User: The target is a glyoxalase/fosfomycin resistance/dioxygenase domain-containing protein from Flaviflexus.

Target sequence: MQLIPILVVEDDNAALDFYTKVFQADIKKVHRNTTQISVQGYAIAIRKADDRDACSDEHGIILLIETAAPDVLAEAAIKHGAEKITDVDDHETGIRAGRIRDPFGFQWILSTPAPL

Starting minibinder: SLELYFLVESENTLFNIRVRFEREGGRINVFVEHMEDEPPTEQEKREMQEVKNLFEEIVKRLQ

Computed backbone of the complex, before any changes:
Amino acid sequence: MQLIPILVVEDDNAALDFYTKVFQADIKKVHRNTTQISVQGYAIAIRKADDRDACSDEHGIILLIETAAPDVLAEAAIKHGAEKITDVDDHETGIRAGRIRDPFGFQWILSTPAPL
Amino acid sequence: SLELYFLVESENTLFNIRVRFEREGGRINVFVEHMEDEPPTEQEKREMQEVKNLFEEIVKRLQ
Repeated sequence: MQLIPILVVEDDNAALDFYTKVFQADIKKVHRNTTQISVQGYAIAIRKADDRDACSDEHGIILLIETAAPDVLAEAAIKHGAEKITDVDDHETGIRAGRIRDPFGFQWILSTPAPL
Repeated sequence: SLELYFLVESENTLFNIRVRFEREGGRINVFVEHMEDEPPTEQEKREMQEVKNLFEEIVKRLQ
């Protein structure tokens, strides 16, 4: 059994387009109004909000992407409408990381992998 | 209340749920709701109970 978190958005087509262009997301399957995608090898799903769902332009969820190139990913996100929350910068742990808010209200930490 | 949405996937199942957390006095109650138009199958009910148990254990450890 696997639990795949669902990001509830007003405009699912716009969200899928953003995640495809910025995060290189692959669409894996569609189940009714829910589209499962792969983001950097992790499964998440996108669903268009309906009358039963609450949708906000601010969400409390923060997602983490491990990437060798957080600067490139953050720049691409901002080019496609994301807001910079924290600059991509070096940290005392030896990782390089930053944080953005996408146009749909979800925040993403873009980080190099932890040192081996 | 807090509401989290998940797609539940297993070998033979794929379905939407909502997990809702509600305070009642000094306790947090966990509710798992089937978010499909059809009633849940017996296997989906079992998997929903597994999800409920998981979040109840998490809530217990946070209190």

Reply: Every structure and binding outcome here is computed, with none measured.

User: I only have budget for variants predicted to improve binding. Does F6Y/I17P/E38D qualify? Binder F6 rests on target L3, I4 and P5, I17 has no steady contact, and E38 pairs with target R32.

Reply: It doesn't; predicted binding drops sharply, and no reliable pose emerges. Proline may disrupt the binder's second strand, though the changes can't be separated.

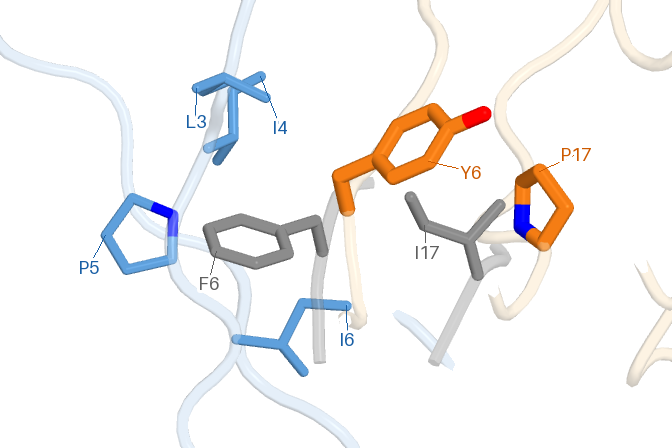
F6Y and I17P near target L3, I4, P5 and I6, with old side chains gray, new ones orange and target residues blue. Here and below, any dashes link polar atoms that lie close in one sampled model; the description keeps to bonds found in a majority of the models.

User: What's the verdict on E47D? This helix residue lies against target M1.

Reply: Neutral. Predicted binding is about unchanged. The shorter aspartate only grazes M1, which binder S10 now touches, so the original contact probably matters little.

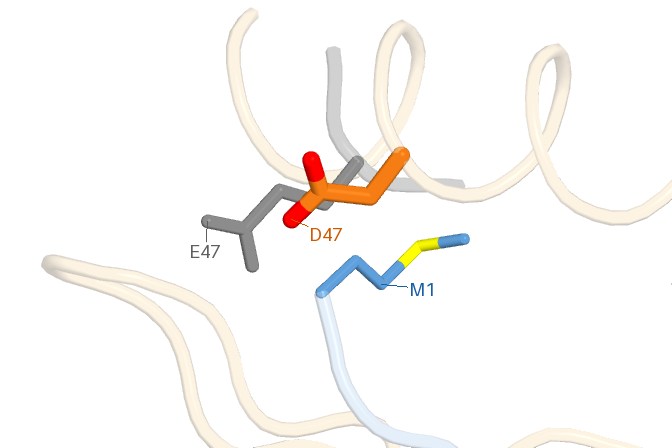
E47D beside target M1.

User: Would N16Q make binding worse or better? Binder N16, on the second strand, hydrogen-bonds to target T34 and R47.

Reply: Much worse, as predicted, with no dependable pose. Glutamine keeps the amide but adds a carbon, suggesting a polar site with little tolerance for extra length.

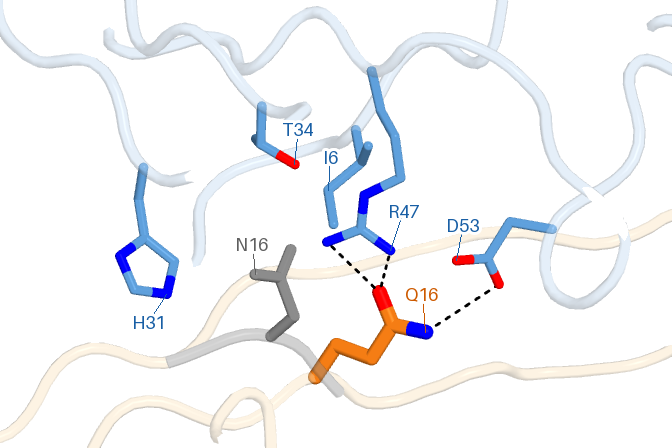
N16Q among target I6, H31, T34, R47 and D53.

User: Relative to the parent, is I17V a tighter or looser binder? I17, also on the second strand, has no steady target contact.

Reply: Tighter in the prediction, so it becomes the parent. Valine makes no steady contact either, while binder D37 loses its salt bridge to target R32 and E47 its packing on target M1. The contacts don't explain the gain.

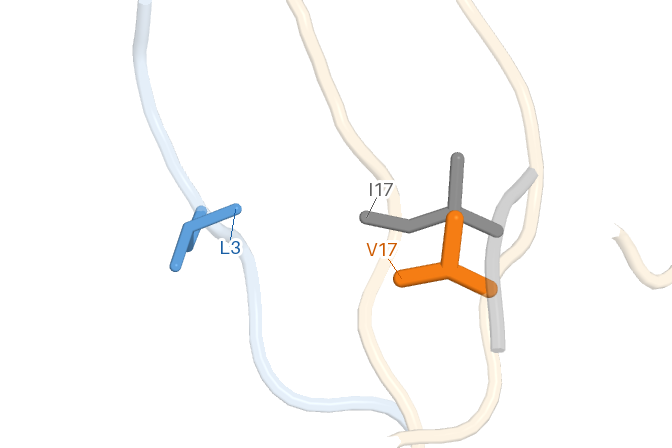
I17V with target L3.

User: Does Y5G qualify for my budget? Binder Y5, on the first strand, pairs backbones with target I6, covers target I6 and V8, and hydrogen-bonds to the backbone of target A54.

Reply: It doesn't; predicted binding goes down. Glycine retains only the backbone pairing, and binder N16 loses its bonds to target T34 and R47. The ring likely both covers a hydrophobic patch and steadies neighbouring contacts.

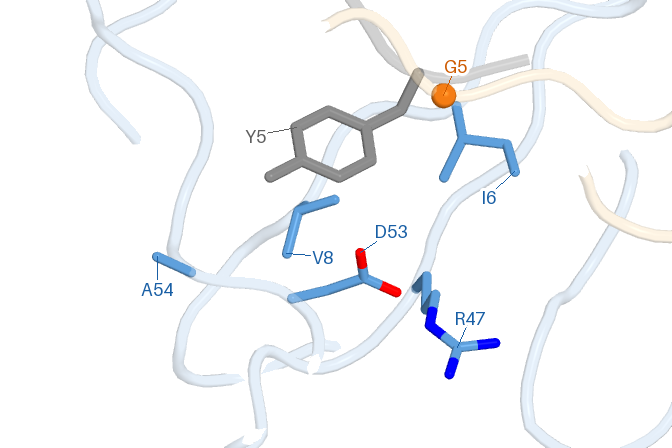
Y5G near target I6, V8, R47, D53 and A54.

User: What's the verdict on V8I? Binder V8, on the first strand, sits against target M1 and L3.

Reply: Unfavourable, with weaker predicted binding. Isoleucine touches the same residues and some packing appears elsewhere, so the contacts offer no clear reason.

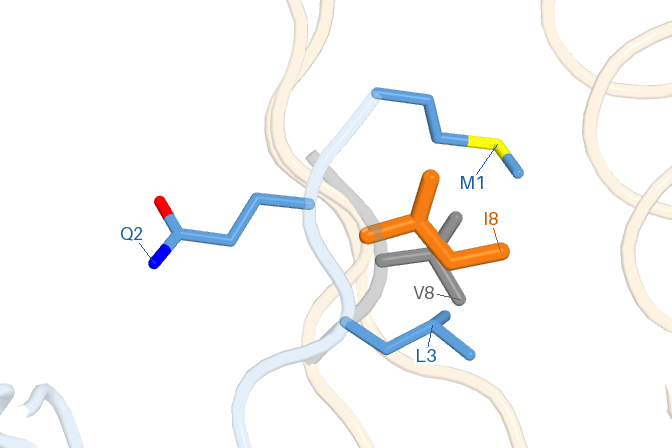
V8I beside target M1, Q2 and L3.

User: Would L14Q/M35R/L54D make things worse or better? Binder L14 and loop residue M35 lie against target H31 and R52 respectively, with backbone hydrogen bonds, and helix residue L54 brushes target L3.

Reply: Far worse by prediction, and the pose is uncertain. Arginine may be repelled by target R47 and R52, and aspartate may unsettle the helix, but no change is tested alone.

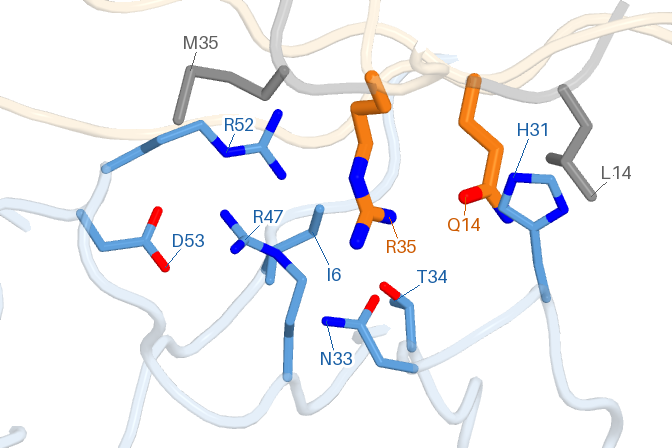
M35R and L14Q laid onto the parent's pose, near target H31, T34, R47, R52 and D53.

User: Is M35E alone, replacing that methionine against target R52, tighter or looser than the parent?

Reply: Much looser, in the model. Glutamate forms a salt bridge with target R47, but binder N16 loses its bond to R47, and binder Y5 and R18 lose theirs to the backbones of target A54 and R52. The new pair seems to disturb more than it adds.

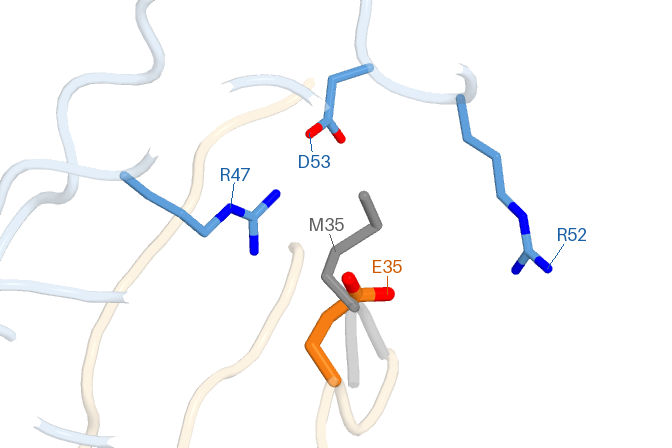
M35E among target R47, R52 and D53.

User: Does F6V/L7A/M35F earn a place in my budget? Binder F6 covers target L3, I4 and P5, L7 pairs backbones with target I4 and touches I4 and I6, and M35 meets target R52.

Reply: It doesn't; predicted binding falls steeply. V6 touches only L3, and A7 keeps the pairing but packs only against I6. F35 reaches target R47, R52 and D53, while binder N16 loses R47. Thinner packing along the strand plausibly contributes.

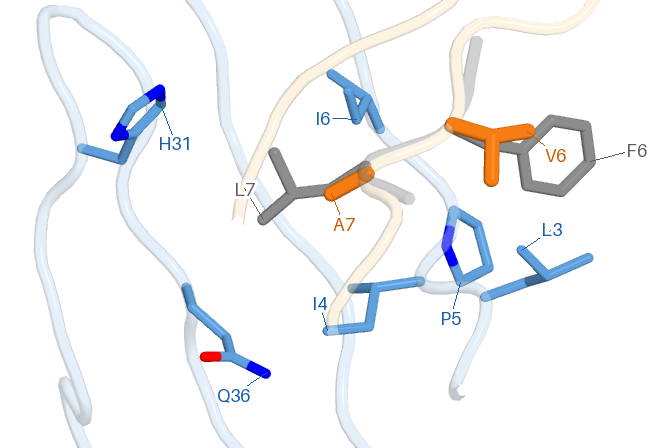
L7A and F6V near target L3, I4, P5 and I6.

User: What's the verdict on L7F/N16A/K60R? Binder L7 touches target I4 and I6, N16 bonds to target T34 and R47, and K60 has no steady contact.

Reply: Unfavourable; predicted binding weakens. F7 additionally reaches target H31, T34 and A45, A16 just skims target I6 and R47, and R60 stays uninvolved. The added packing may not repay the lost hydrogen bonds.

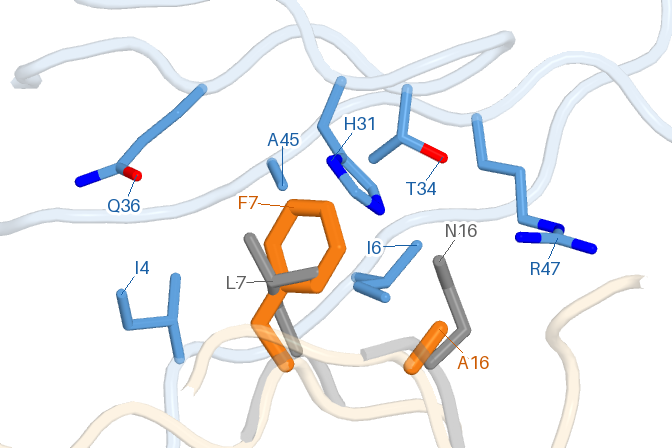
L7F and N16A among target I4, I6, H31, T34, A45 and R47.

User: Would E9N/E36I/E47R be worse or better? Binder E9 pairs backbones with target Q2 and forms a salt bridge with K29. Loop residue E36 bonds to target H31, R32 and R52, and E47 grazes target M1.

Reply: Predicted to be much worse. N9 keeps the pairing and adds a bond to Q2, I36 hardly reaches R32, and R47 on the binder leans on M1. Losing the salt bridges to K29 and R32 is a likely cost.

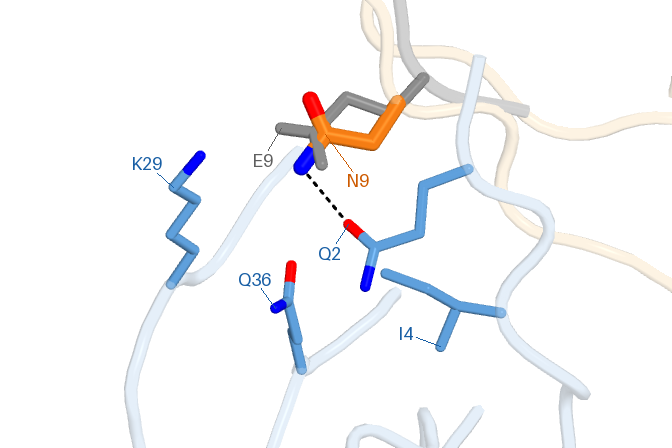
E9N near target Q2, I4, K29 and Q36.

User: Is L7Q/V8I/N16D tighter or looser than the parent? Binder L7 touches target I4 and I6, V8 touches target M1 and L3, and N16 bonds to target T34 and R47.

Reply: Far tighter, as modelled, making it the new parent. Q7 keeps the backbone pairing and hydrogen-bonds to target Q36, as binder E9 now does. I8 touches M1. D16 retains the T34 bond, packs against I6 and T34, and forms a salt bridge with R47. Binder Y5 switches its hydrogen bond to target D53. Since V8I alone hurt, the polar changes probably drive the gain, though neither is isolated.

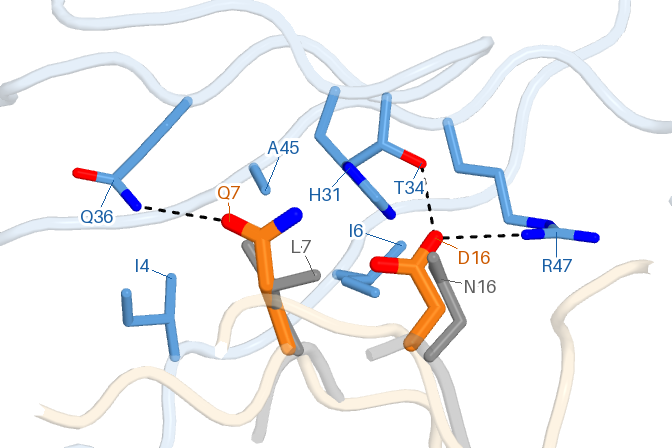
L7Q and N16D among target I4, I6, T34, Q36 and R47.

User: Does Y5V qualify for my budget? Binder Y5 now lies against target I6, V8 and D53, and bonds to D53.

Reply: It doesn't; predicted binding goes down a long way. Valine holds I6 but reaches neither V8 nor D53. As with glycine, backbone pairing seems insufficient without the ring and its hydroxyl.

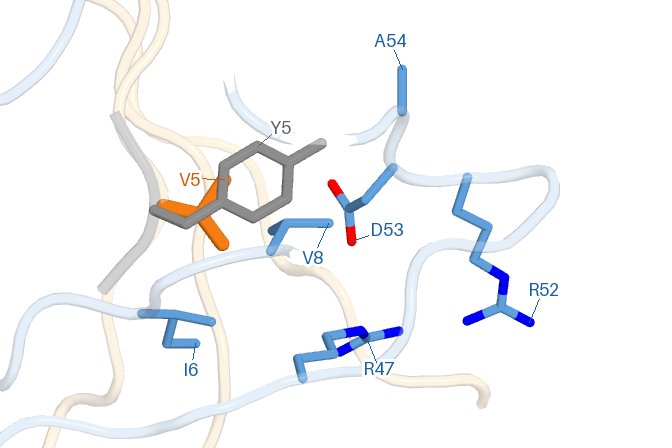
Y5V near target I6, V8, R47 and D53.

User: What's the verdict on Y5N/L14D/M35K? Binder Y5 spans target I6, V8 and D53, L14 holds target H31, and M35 skims target R47, R52 and D53.

Reply: Unfavourable, with far weaker predicted binding. N5 retains only I6, and D14 leaves H31, just brushing target K29. K35 pairs with D53 but sits near the like-charged R47. Binder Q7 and D16 also lose bonds to target Q36 and T34. Removing the tyrosine could explain much of this.

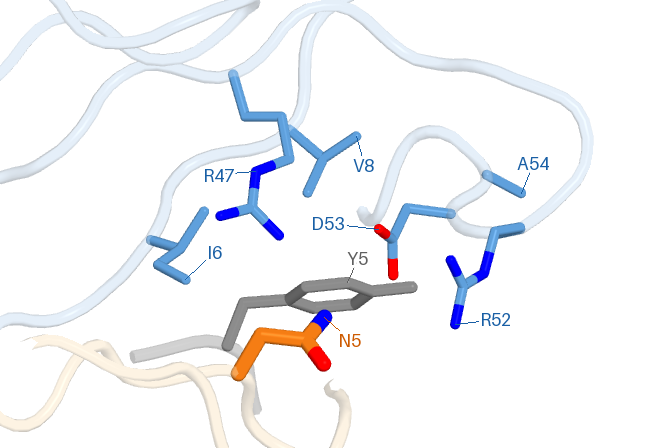
Y5N near target I6, V8, R47 and D53.

User: Would Q7E/E9L/D37E be worse or better? Binder Q7 and E9 both bond to target Q36, E9 also pairs with target K29, and loop residue D37 with target R32 and R52.

Reply: Much worse in the prediction. Backbone pairing survives, with E7 against target I6 and T34 and L9 against Q2 and I4, but the Q36 and K29 bonds vanish. E37 scarcely meets either arginine. Packing apparently can't replace this polar network.

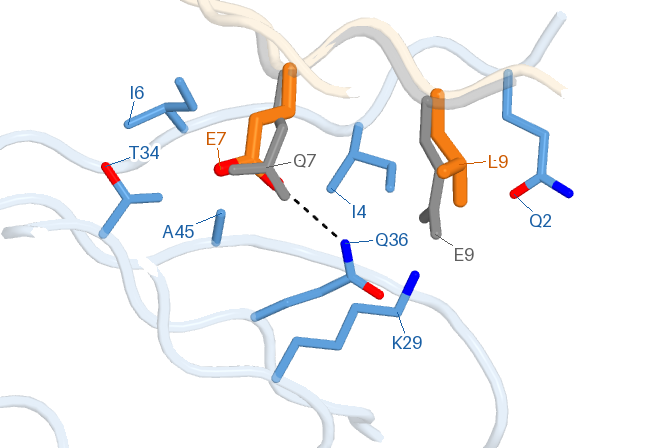
Q7E and E9L near target Q2, I4, I6, K29, T34 and Q36.

User: Is Q7V/I8L/E36L tighter or looser than the parent? Binder Q7 bonds to target Q36, I8 touches target M1, and E36 engages target H31, R32 and R52.

Reply: Predicted to be far looser. V7 lies against target I4, I6 and H31, L8 adds target L3, and L36 merely rests on R32. The bonds to Q36 and E36's salt bridge disappear, again suggesting that these sites need polar partners.

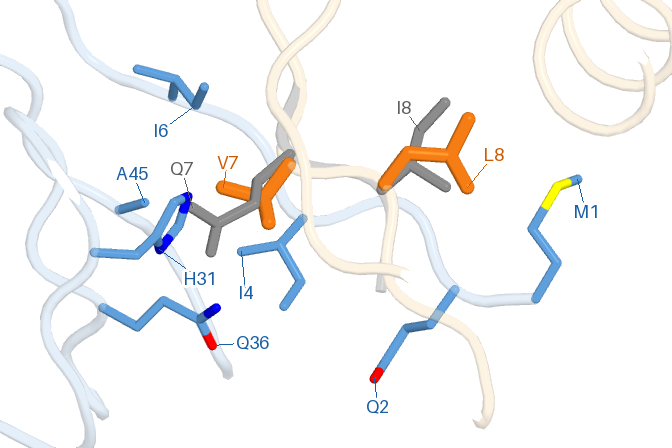
Q7V and I8L near target M1, I4, I6, H31 and Q36.

User: Does I8L/E36D/F55D fit my budget? Binder I8 touches target M1, E36 engages target H31, R32 and R52, and helix residue F55 covers target L3.

Reply: It doesn't; predicted binding falls heavily. L8 touches M1 and L3, D36 keeps only the R32 salt bridge, and D55 has no steady contact. Binder Y5 also loses target V8 and D53. Shorter reach at 36 and charge at hydrophobic position 55 may both contribute.

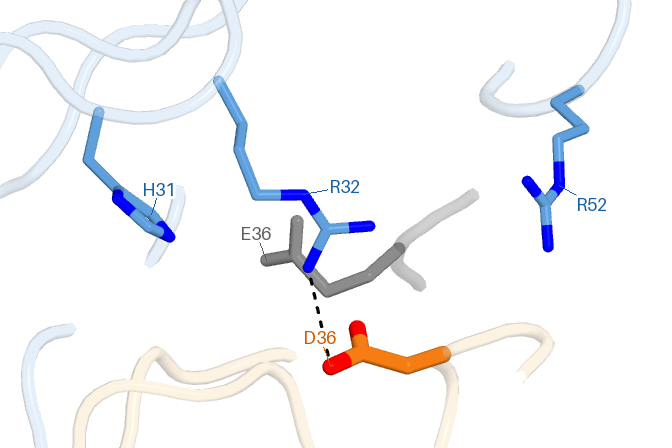
E36D among target H31, R32 and R52.

User: What's the verdict on E9N alone? Binder E9 pairs backbones with target Q2 and bonds to target K29 and Q36.

Reply: Unfavourable; predicted binding is weaker. Asparagine keeps the pairing and adds a bond to Q2, but loses K29 and Q36. Glutamate's charge and length likely both help.

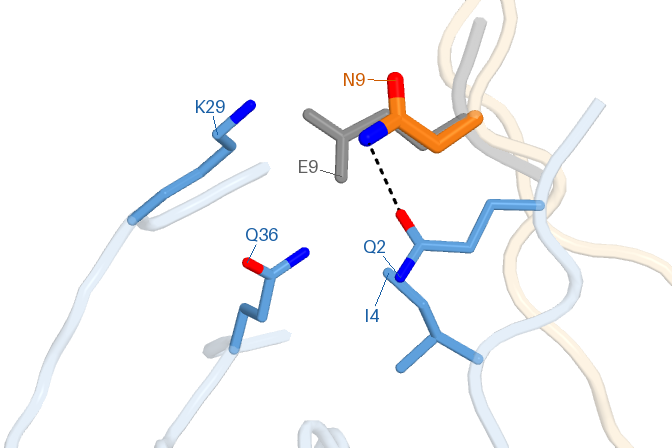
E9N beside target Q2, I4, K29 and Q36.

User: Which design is best overall, and what does this target want?

Reply: The best carries L7Q/V8I/N16D/I17V and is predicted to bind far better than the start, with a confidently modelled interface.

Final sequence: SLELYFQIESENTLFDVRVRFEREGGRINVFVEHMEDEPPTEQEKREMQEVKNLFEEIVKRLQ

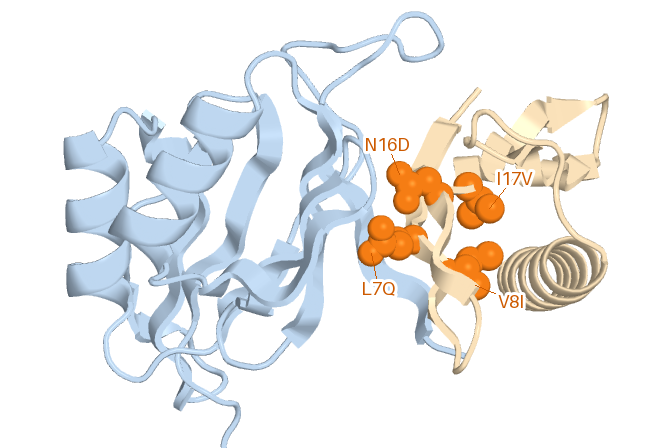
The final complex, with the target pale blue, the binder pale orange and side chains that differ from the start as orange spheres.

The predictions favor a binder strand whose positions 5, 7 and 9 pair backbones with target I6, I4 and Q2. Single changes support tyrosine at 5, reaching target V8 and D53, and glutamate at 9, reaching K29 and Q36. Combined changes point to glutamine at 7 for target Q36 and a short acid at 16 for T34 and R47. They also suggest keeping acidic E36 and D37 by target R32 and R52, L14 against H31, and aromatic F6 and F55 over L3. Valine is favored at 17, for unclear reasons.

They disfavor shrinking Y5, lengthening residue 16, replacing M35 with a charged residue, and trading the polar contacts at 7, 9 and 36 for hydrophobic packing.